Student: The target is a DUF4160 domain-containing protein from Alphaproteobacteria, possibly just one domain of it, with this sequence: MAVRALYLLPEMKPMPTVAIVAGVRIIFYWNDHSPPHFHVEFAEHRGQVSLETLELMEGSLPAAKLAAIRLWASSRQKDLLECWNKARNNEHPGMVE

The starting design is a 63-residue minibinder: SPDREELKEVLKDAKKKGMSPKEIAERLEALQKKYPKSKPIRIALEHVKKNGGGIDGLIEALA

What does the site on the target look like?

Tutor: It is mostly helical, taking in A63, A64, K65, A67, A68, R70, L71, W72, S74, S75 and Q77, along with V21 on a strand and A22 in a loop. The starting design has no reliably predicted position on the target. All the structures and binding effects here are computed, so none should be taken as an experimental result.

Student: What does I43R do, in the binder's third helix?

Tutor: Computed binding goes down. The substitution trades a branched hydrocarbon for a long, positively charged side chain. Neither version settles into a dependable pose, so there are no contacts to explain the drop. The starting design remains the baseline, meaning the best design so far.

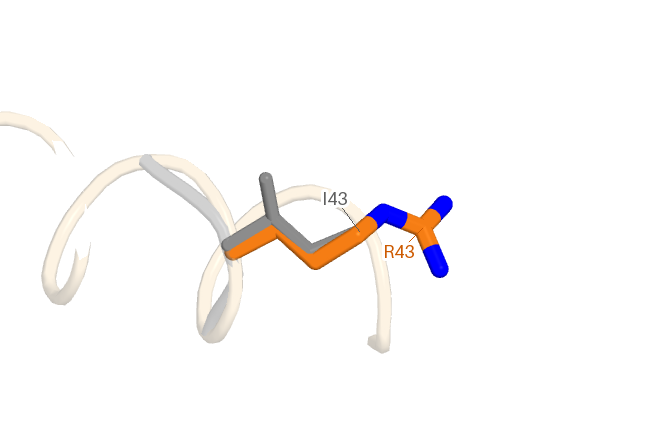
I43R is shown with the old binder laid onto the new pose and no target residue near enough to draw; close-ups use gray for the old side chain, orange for the new and blue for the target. Each close-up shows one of several predicted models, with close polar atoms joined by dashes; the text counts only contacts that most of the models share.

Student: And I43A, at the same position?

Tutor: This variant is predicted to bind worse. Alanine keeps the position nonpolar but removes most of its bulk. The isoleucine's size may matter, though with both poses uncertain, I can't tie that to any part of the target. We keep I43.

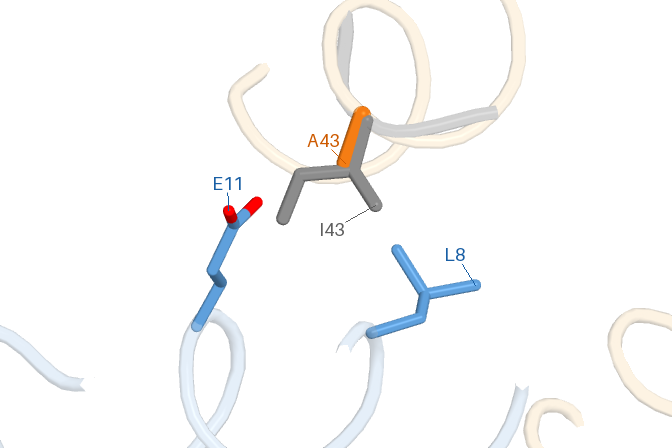
I43A is shown near target residues L8 and E11, with the old binder laid onto the new pose.

Student: What about G57D, in the fourth helix?

Tutor: The predicted effect is positive, and the binder now takes a well-defined position. Glycine has no side chain to offer, whereas D57 rests against the target's A22 and K65 and forms a salt bridge with K65. That pairing of opposite charges plausibly helps fix the binder in place. This variant becomes the baseline.

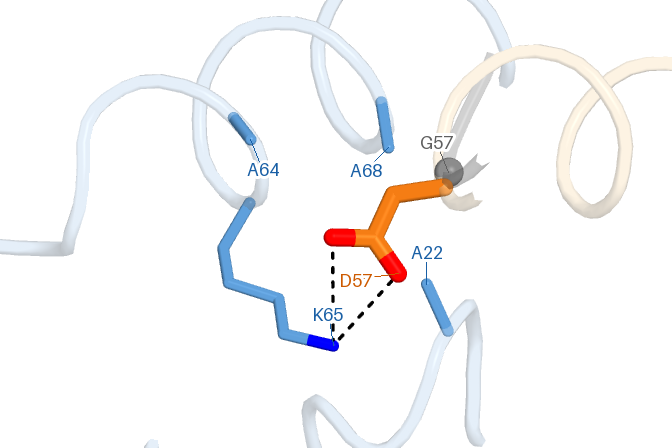
G57D is shown with target residues A22, A64, K65 and A68.

Student: How does its neighbor respond to L58W?

Tutor: Predicted binding is weaker. In the baseline, L58 lies against the target's A67, A68 and L71, a nonpolar patch on the helix. With tryptophan, the pose becomes uncertain. Alanines are so short that a partner helix can come very close, and the large, rigid ring probably doesn't fit the space that leucine fills. L58 stays.

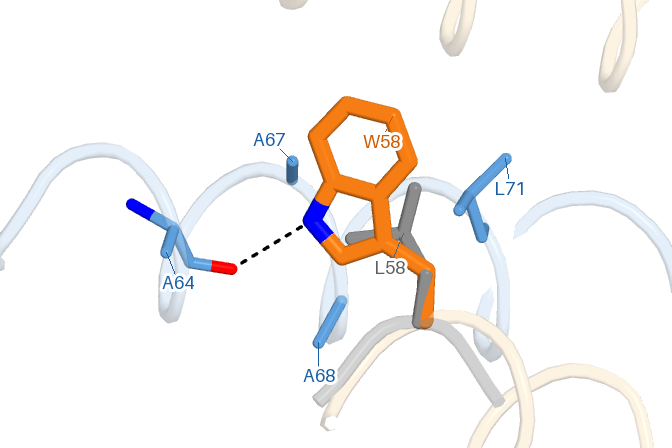
L58W is shown with target residues A64, A67, A68 and L71.

Student: Suppose we make D57E, which keeps the charge.

Tutor: That is predicted to diminish binding. E57 still touches the target's A22 and K65, and reaches A64 as well, but the salt bridge with K65 is gone. Glutamate is longer by one methylene group, which seems to put its carboxylate in a poorer position for pairing. An added contact apparently doesn't make up for that, and the baseline keeps D57.

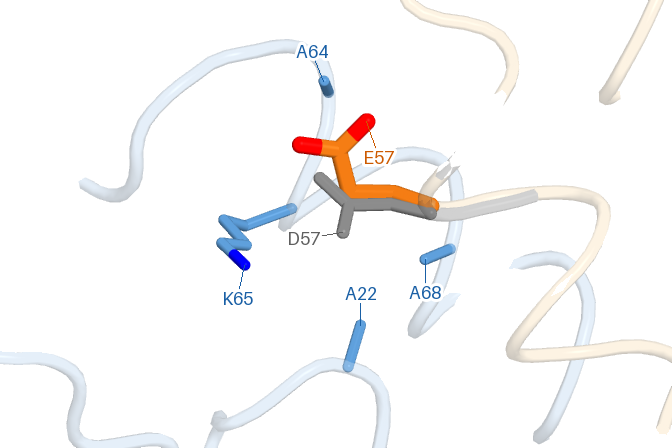
D57E is shown with target residues A22, A64, K65 and A68.

Student: Back in the third helix, what happens with H47R?

Tutor: Computed binding goes down sharply. H47 sits against the target's A64 and A67, and with arginine the binder no longer has a trustworthy placement. A compact ring can lie close to those small methyl groups. Arginine is longer and carries a full positive charge that alanines cannot balance, so either shape or charge could be responsible. We keep the histidine.

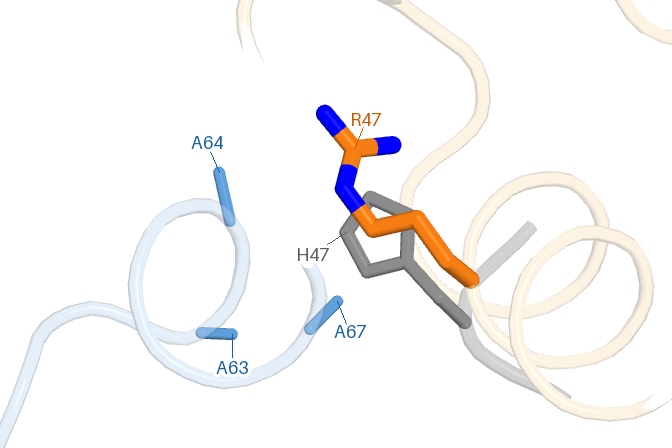
H47R is shown with target residues A63, A64 and A67.

Student: What comes of K39Y+L58K?

Tutor: The pair is predicted to bind much worse, and we carry neither forward. In the baseline, the binder's K39, in the third helix, touches the target's S74 and hydrogen-bonds to Q77, while L58 covers A67, A68 and L71. The variant has no clear pose. Putting lysine on a nonpolar patch is likely costly, and tyrosine may be unable to reproduce the hydrogen bond, but the two effects can't be separated.

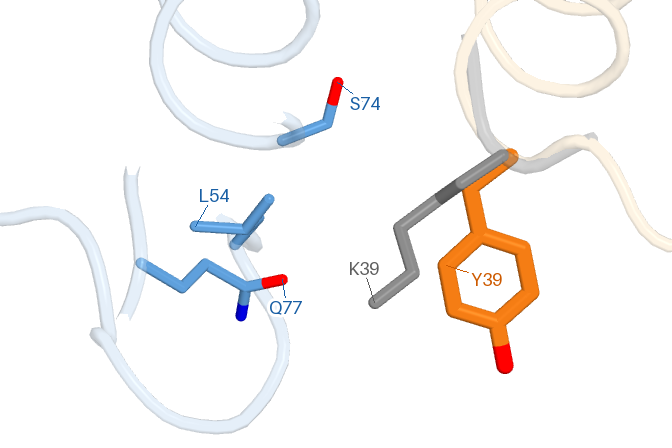
K39Y is shown with target residues L54, S74 and Q77, with the variant laid onto the earlier design's pose.

Student: And E46W, also in the third helix?

Tutor: Its predicted effect is negative. E46 forms a salt bridge with the target's R70, while W46 only grazes that arginine. Aromatic rings can stack against arginine, but this one makes little contact, and the lost charge pair is the likely cost. E46 remains in the baseline.

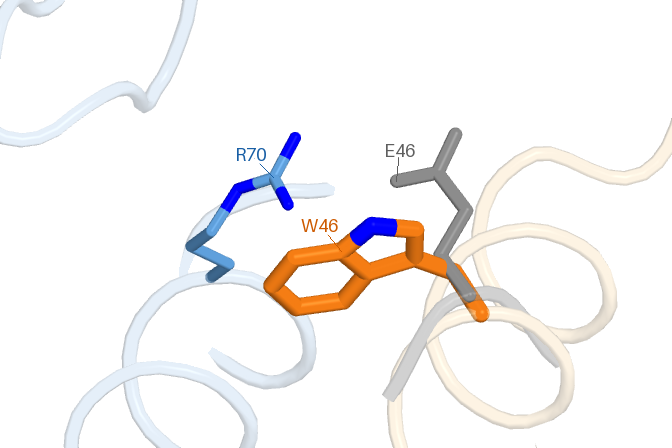
E46W is shown with target residue R70.

Student: What does I43R do now that the baseline has D57?

Tutor: Predicted binding is far weaker. This time there are contacts to reason from: I43 nestles against the target's R70 and L71, and the arginine variant loses that defined arrangement. Isoleucine suits both the leucine and, presumably, the hydrocarbon stem of R70. Arginine would spoil the nonpolar fit and bring positive charge next to positive charge. The baseline is unchanged.

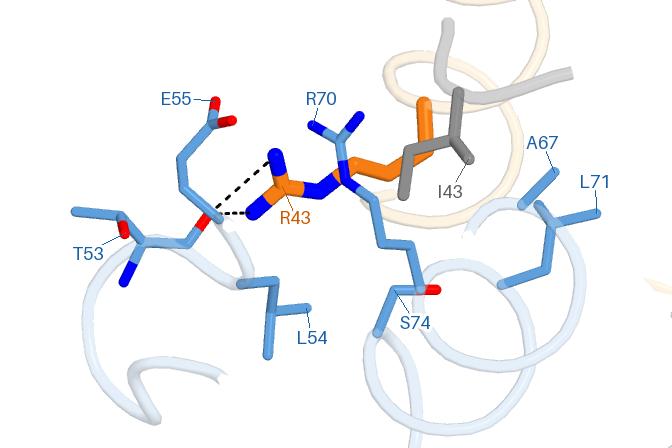
I43R is shown with target residues including A67, R70, L71 and S74.

Student: How about E46I?

Tutor: It is predicted to bind worse. The salt bridge to the target's R70 disappears, and I46 makes no consistent contact with the target. Two differently shaped nonpolar residues have now given the same direction of change here, which suggests that the negative charge is what counts. We stay with glutamate.

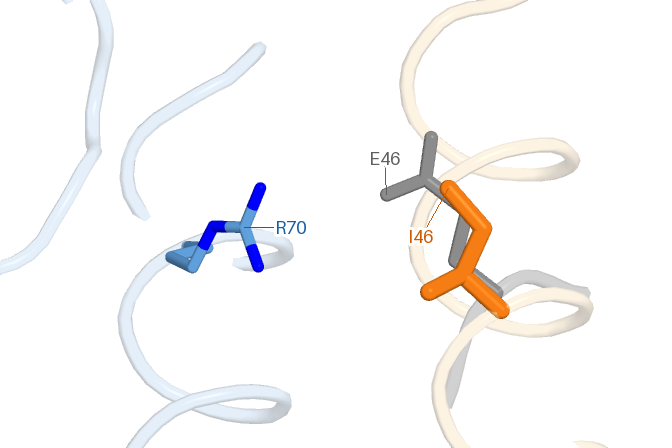
E46I is shown with target residue R70.

Student: What about R4I+K12R, both in the first helix?

Tutor: Together they are predicted to boost binding. The binder's R4 sits close to the target's R76, a like charge, whereas I4 just brushes S75. Position 12 has no lasting contact with the target as either lysine or arginine. Relief of repulsion is a reasonable explanation, but neither substitution appears alone, so I can't assign the credit. Both join G57D in the new baseline.

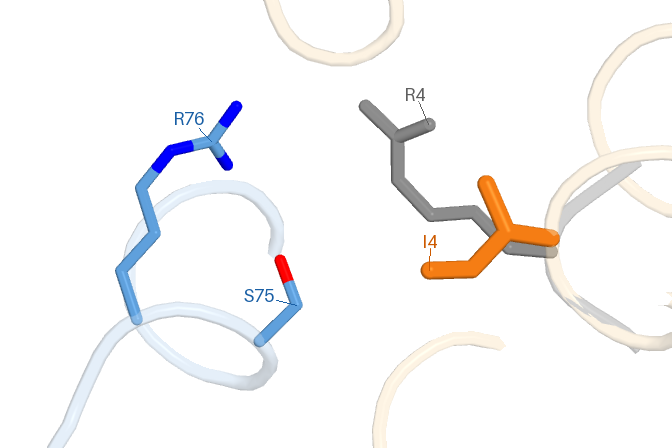
R4I is shown with target residues S75 and R76.

Student: What does G18K do, in the loop after that helix?

Tutor: Computed binding goes up by a large margin. Neither glycine nor lysine at this position keeps any contact with the target, so the contacts don't explain the gain. Replacing glycine restricts the backbone and might alter how the binder holds its shape, but that is speculation. G18K enters the baseline.

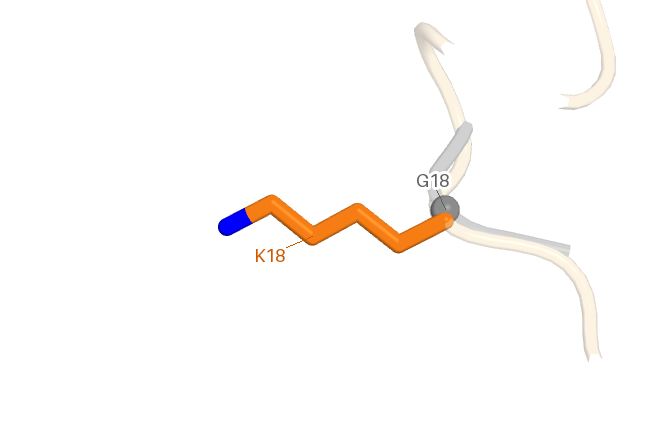
G18K is shown with no target residue near enough to draw.

Student: And H47D+A61L?

Tutor: The predicted effect is strongly negative. Beforehand, H47 meets the target's A64 and A67, and A61, in the binder's fourth helix, meets A68. Afterwards, the binder's position is uncertain. Aspartate would put a charge against nonpolar alanines, and leucine may be too bulky for the close approach to A68. Either or both could be responsible, and neither is kept.

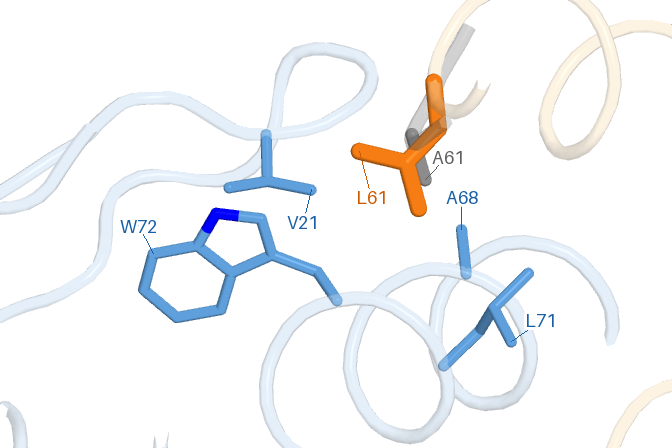
A61L is shown with target residues V21, A68, L71 and W72.

Student: How does I43Q+H47Q fare, with no new charge?

Tutor: This variant is predicted to bind far worse. The baseline has I43 on the target's R70 and L71 and H47 on A64 and A67, while the variant can't be placed with any certainty. Glutamine is neutral, but its amide needs hydrogen-bond partners, which this largely nonpolar surface may not supply. The loss agrees with the earlier results at both positions, without showing how much each contributes. The baseline stands.

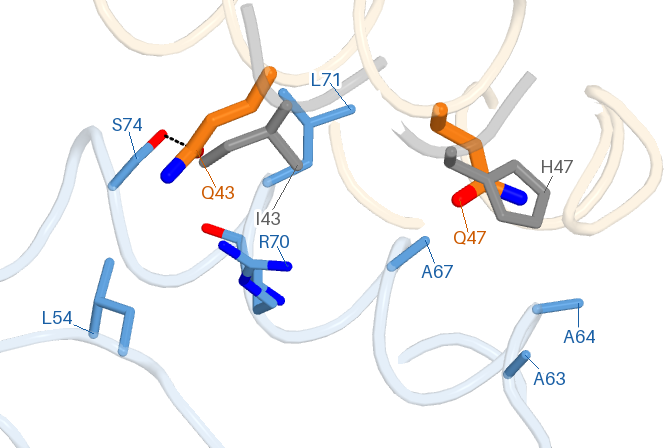
I43Q+H47Q is shown with target residues including A64, A67, R70 and L71.

Student: What happens with P40S+A61S?

Tutor: Predicted binding is weaker, although the pose stays well defined. P40, in the binder's third helix, leans on the target's L71, and S40 gives up that contact for a hydrogen bond to S74. S61 touches A68 just as alanine does. The new hydrogen bond may not repay the lost nonpolar contact, or the hydroxyl at 61 may be unwelcome beside A68. This pair can't distinguish the two, and we keep P40 and A61.

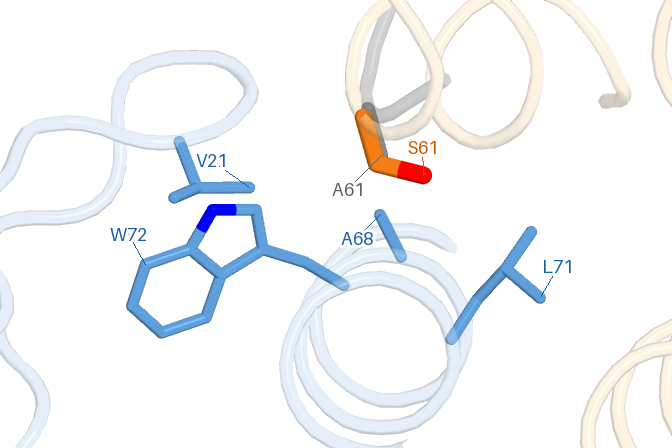
A61S is shown with target residues V21, A68, L71 and W72.

Student: And I43K?

Tutor: It is predicted to diminish binding greatly. Isoleucine's fit against the target's R70 and L71 gives way to an unresolved pose. Lysine has a hydrocarbon stem, but it is unbranched and ends in a positive charge. Taken with arginine, glutamine and alanine, the result suggests that this position needs a nonpolar side chain of some bulk. I43 stays.

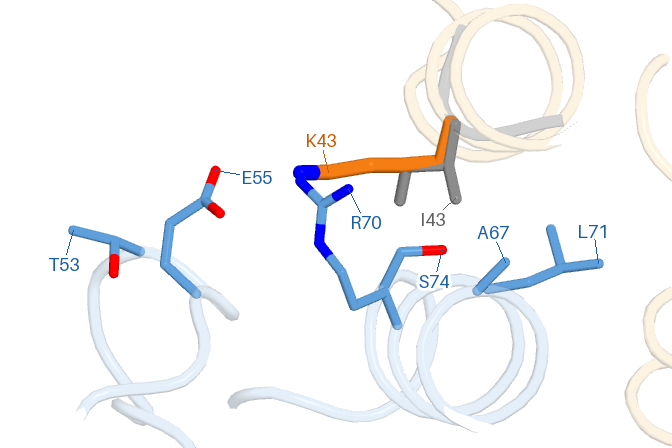
I43K is shown with target residues including A67, R70, L71 and S74, with the variant laid onto the earlier design's pose.

Student: What does E60L do, in the fourth helix?

Tutor: Computed binding is essentially unchanged. Glutamate and leucine both rest against the target's A22, so that contact doesn't seem to depend on charge. With no clear gain, the baseline keeps E60.

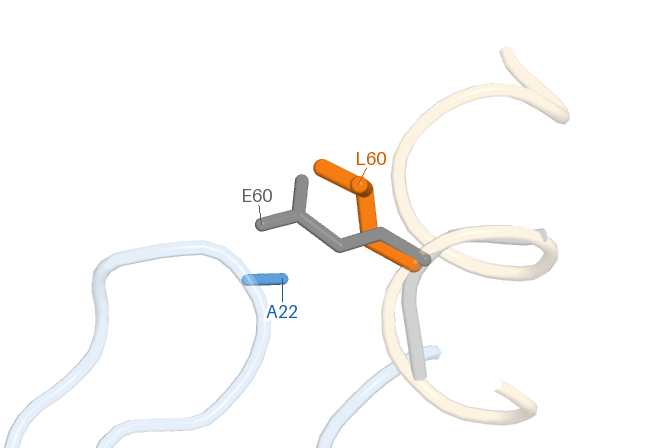
E60L is shown with target residue A22.

Student: Which design is best overall?

Tutor: The one carrying R4I+K12R+G18K+G57D. It is predicted to bind far better than the starting design, and its interface is modelled with confidence. Its sequence is: SPDIEELKEVLRDAKKKKMSPKEIAERLEALQKKYPKSKPIRIALEHVKKNGGGIDDLIEALA

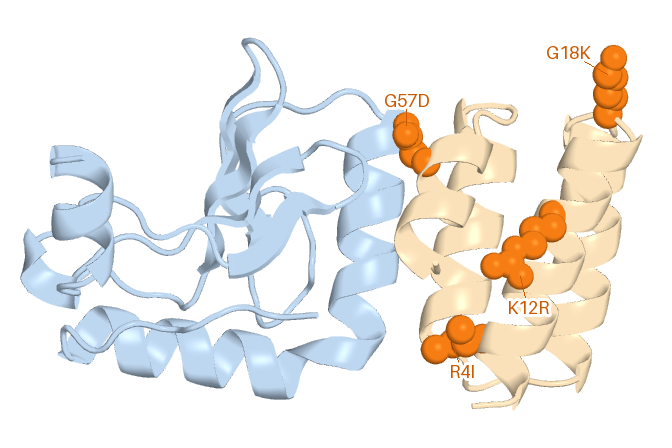
The final complex is shown with the target in pale blue, the binder in pale orange and the side chains that differ from the start as orange spheres.

Student: So what does this target want from a binder?

Tutor: The predictions favor a close nonpolar fit against the target's A64, A67, A68 and L71, supplied by the binder's third and fourth helices. That means a branched hydrocarbon at I43, a compact ring at H47 and a medium-sized nonpolar side chain at L58. P40 and L62 also meet L71, and the small A61 meets A68, though none of those is tested alone.

Around that core, they favor acidic partners for the target's positive charges: E46 for R70, and the short D57 for K65. The binder's K39 adds a hydrogen bond to Q77, and position 60 accepts glutamate or leucine. K18 is worth keeping for its large predicted benefit, even though the cause is unclear.

They argue against positive charge at 43 or 47, tryptophan at 58, a longer acid at 57 and nonpolar replacements at 46, and probably against polar groups in the core generally. Positive charge near the target's arginines also deserves caution. Removing R4 from beside R76 is part of a predicted gain, and the binder's R42 still sits near R70, with its effect untested.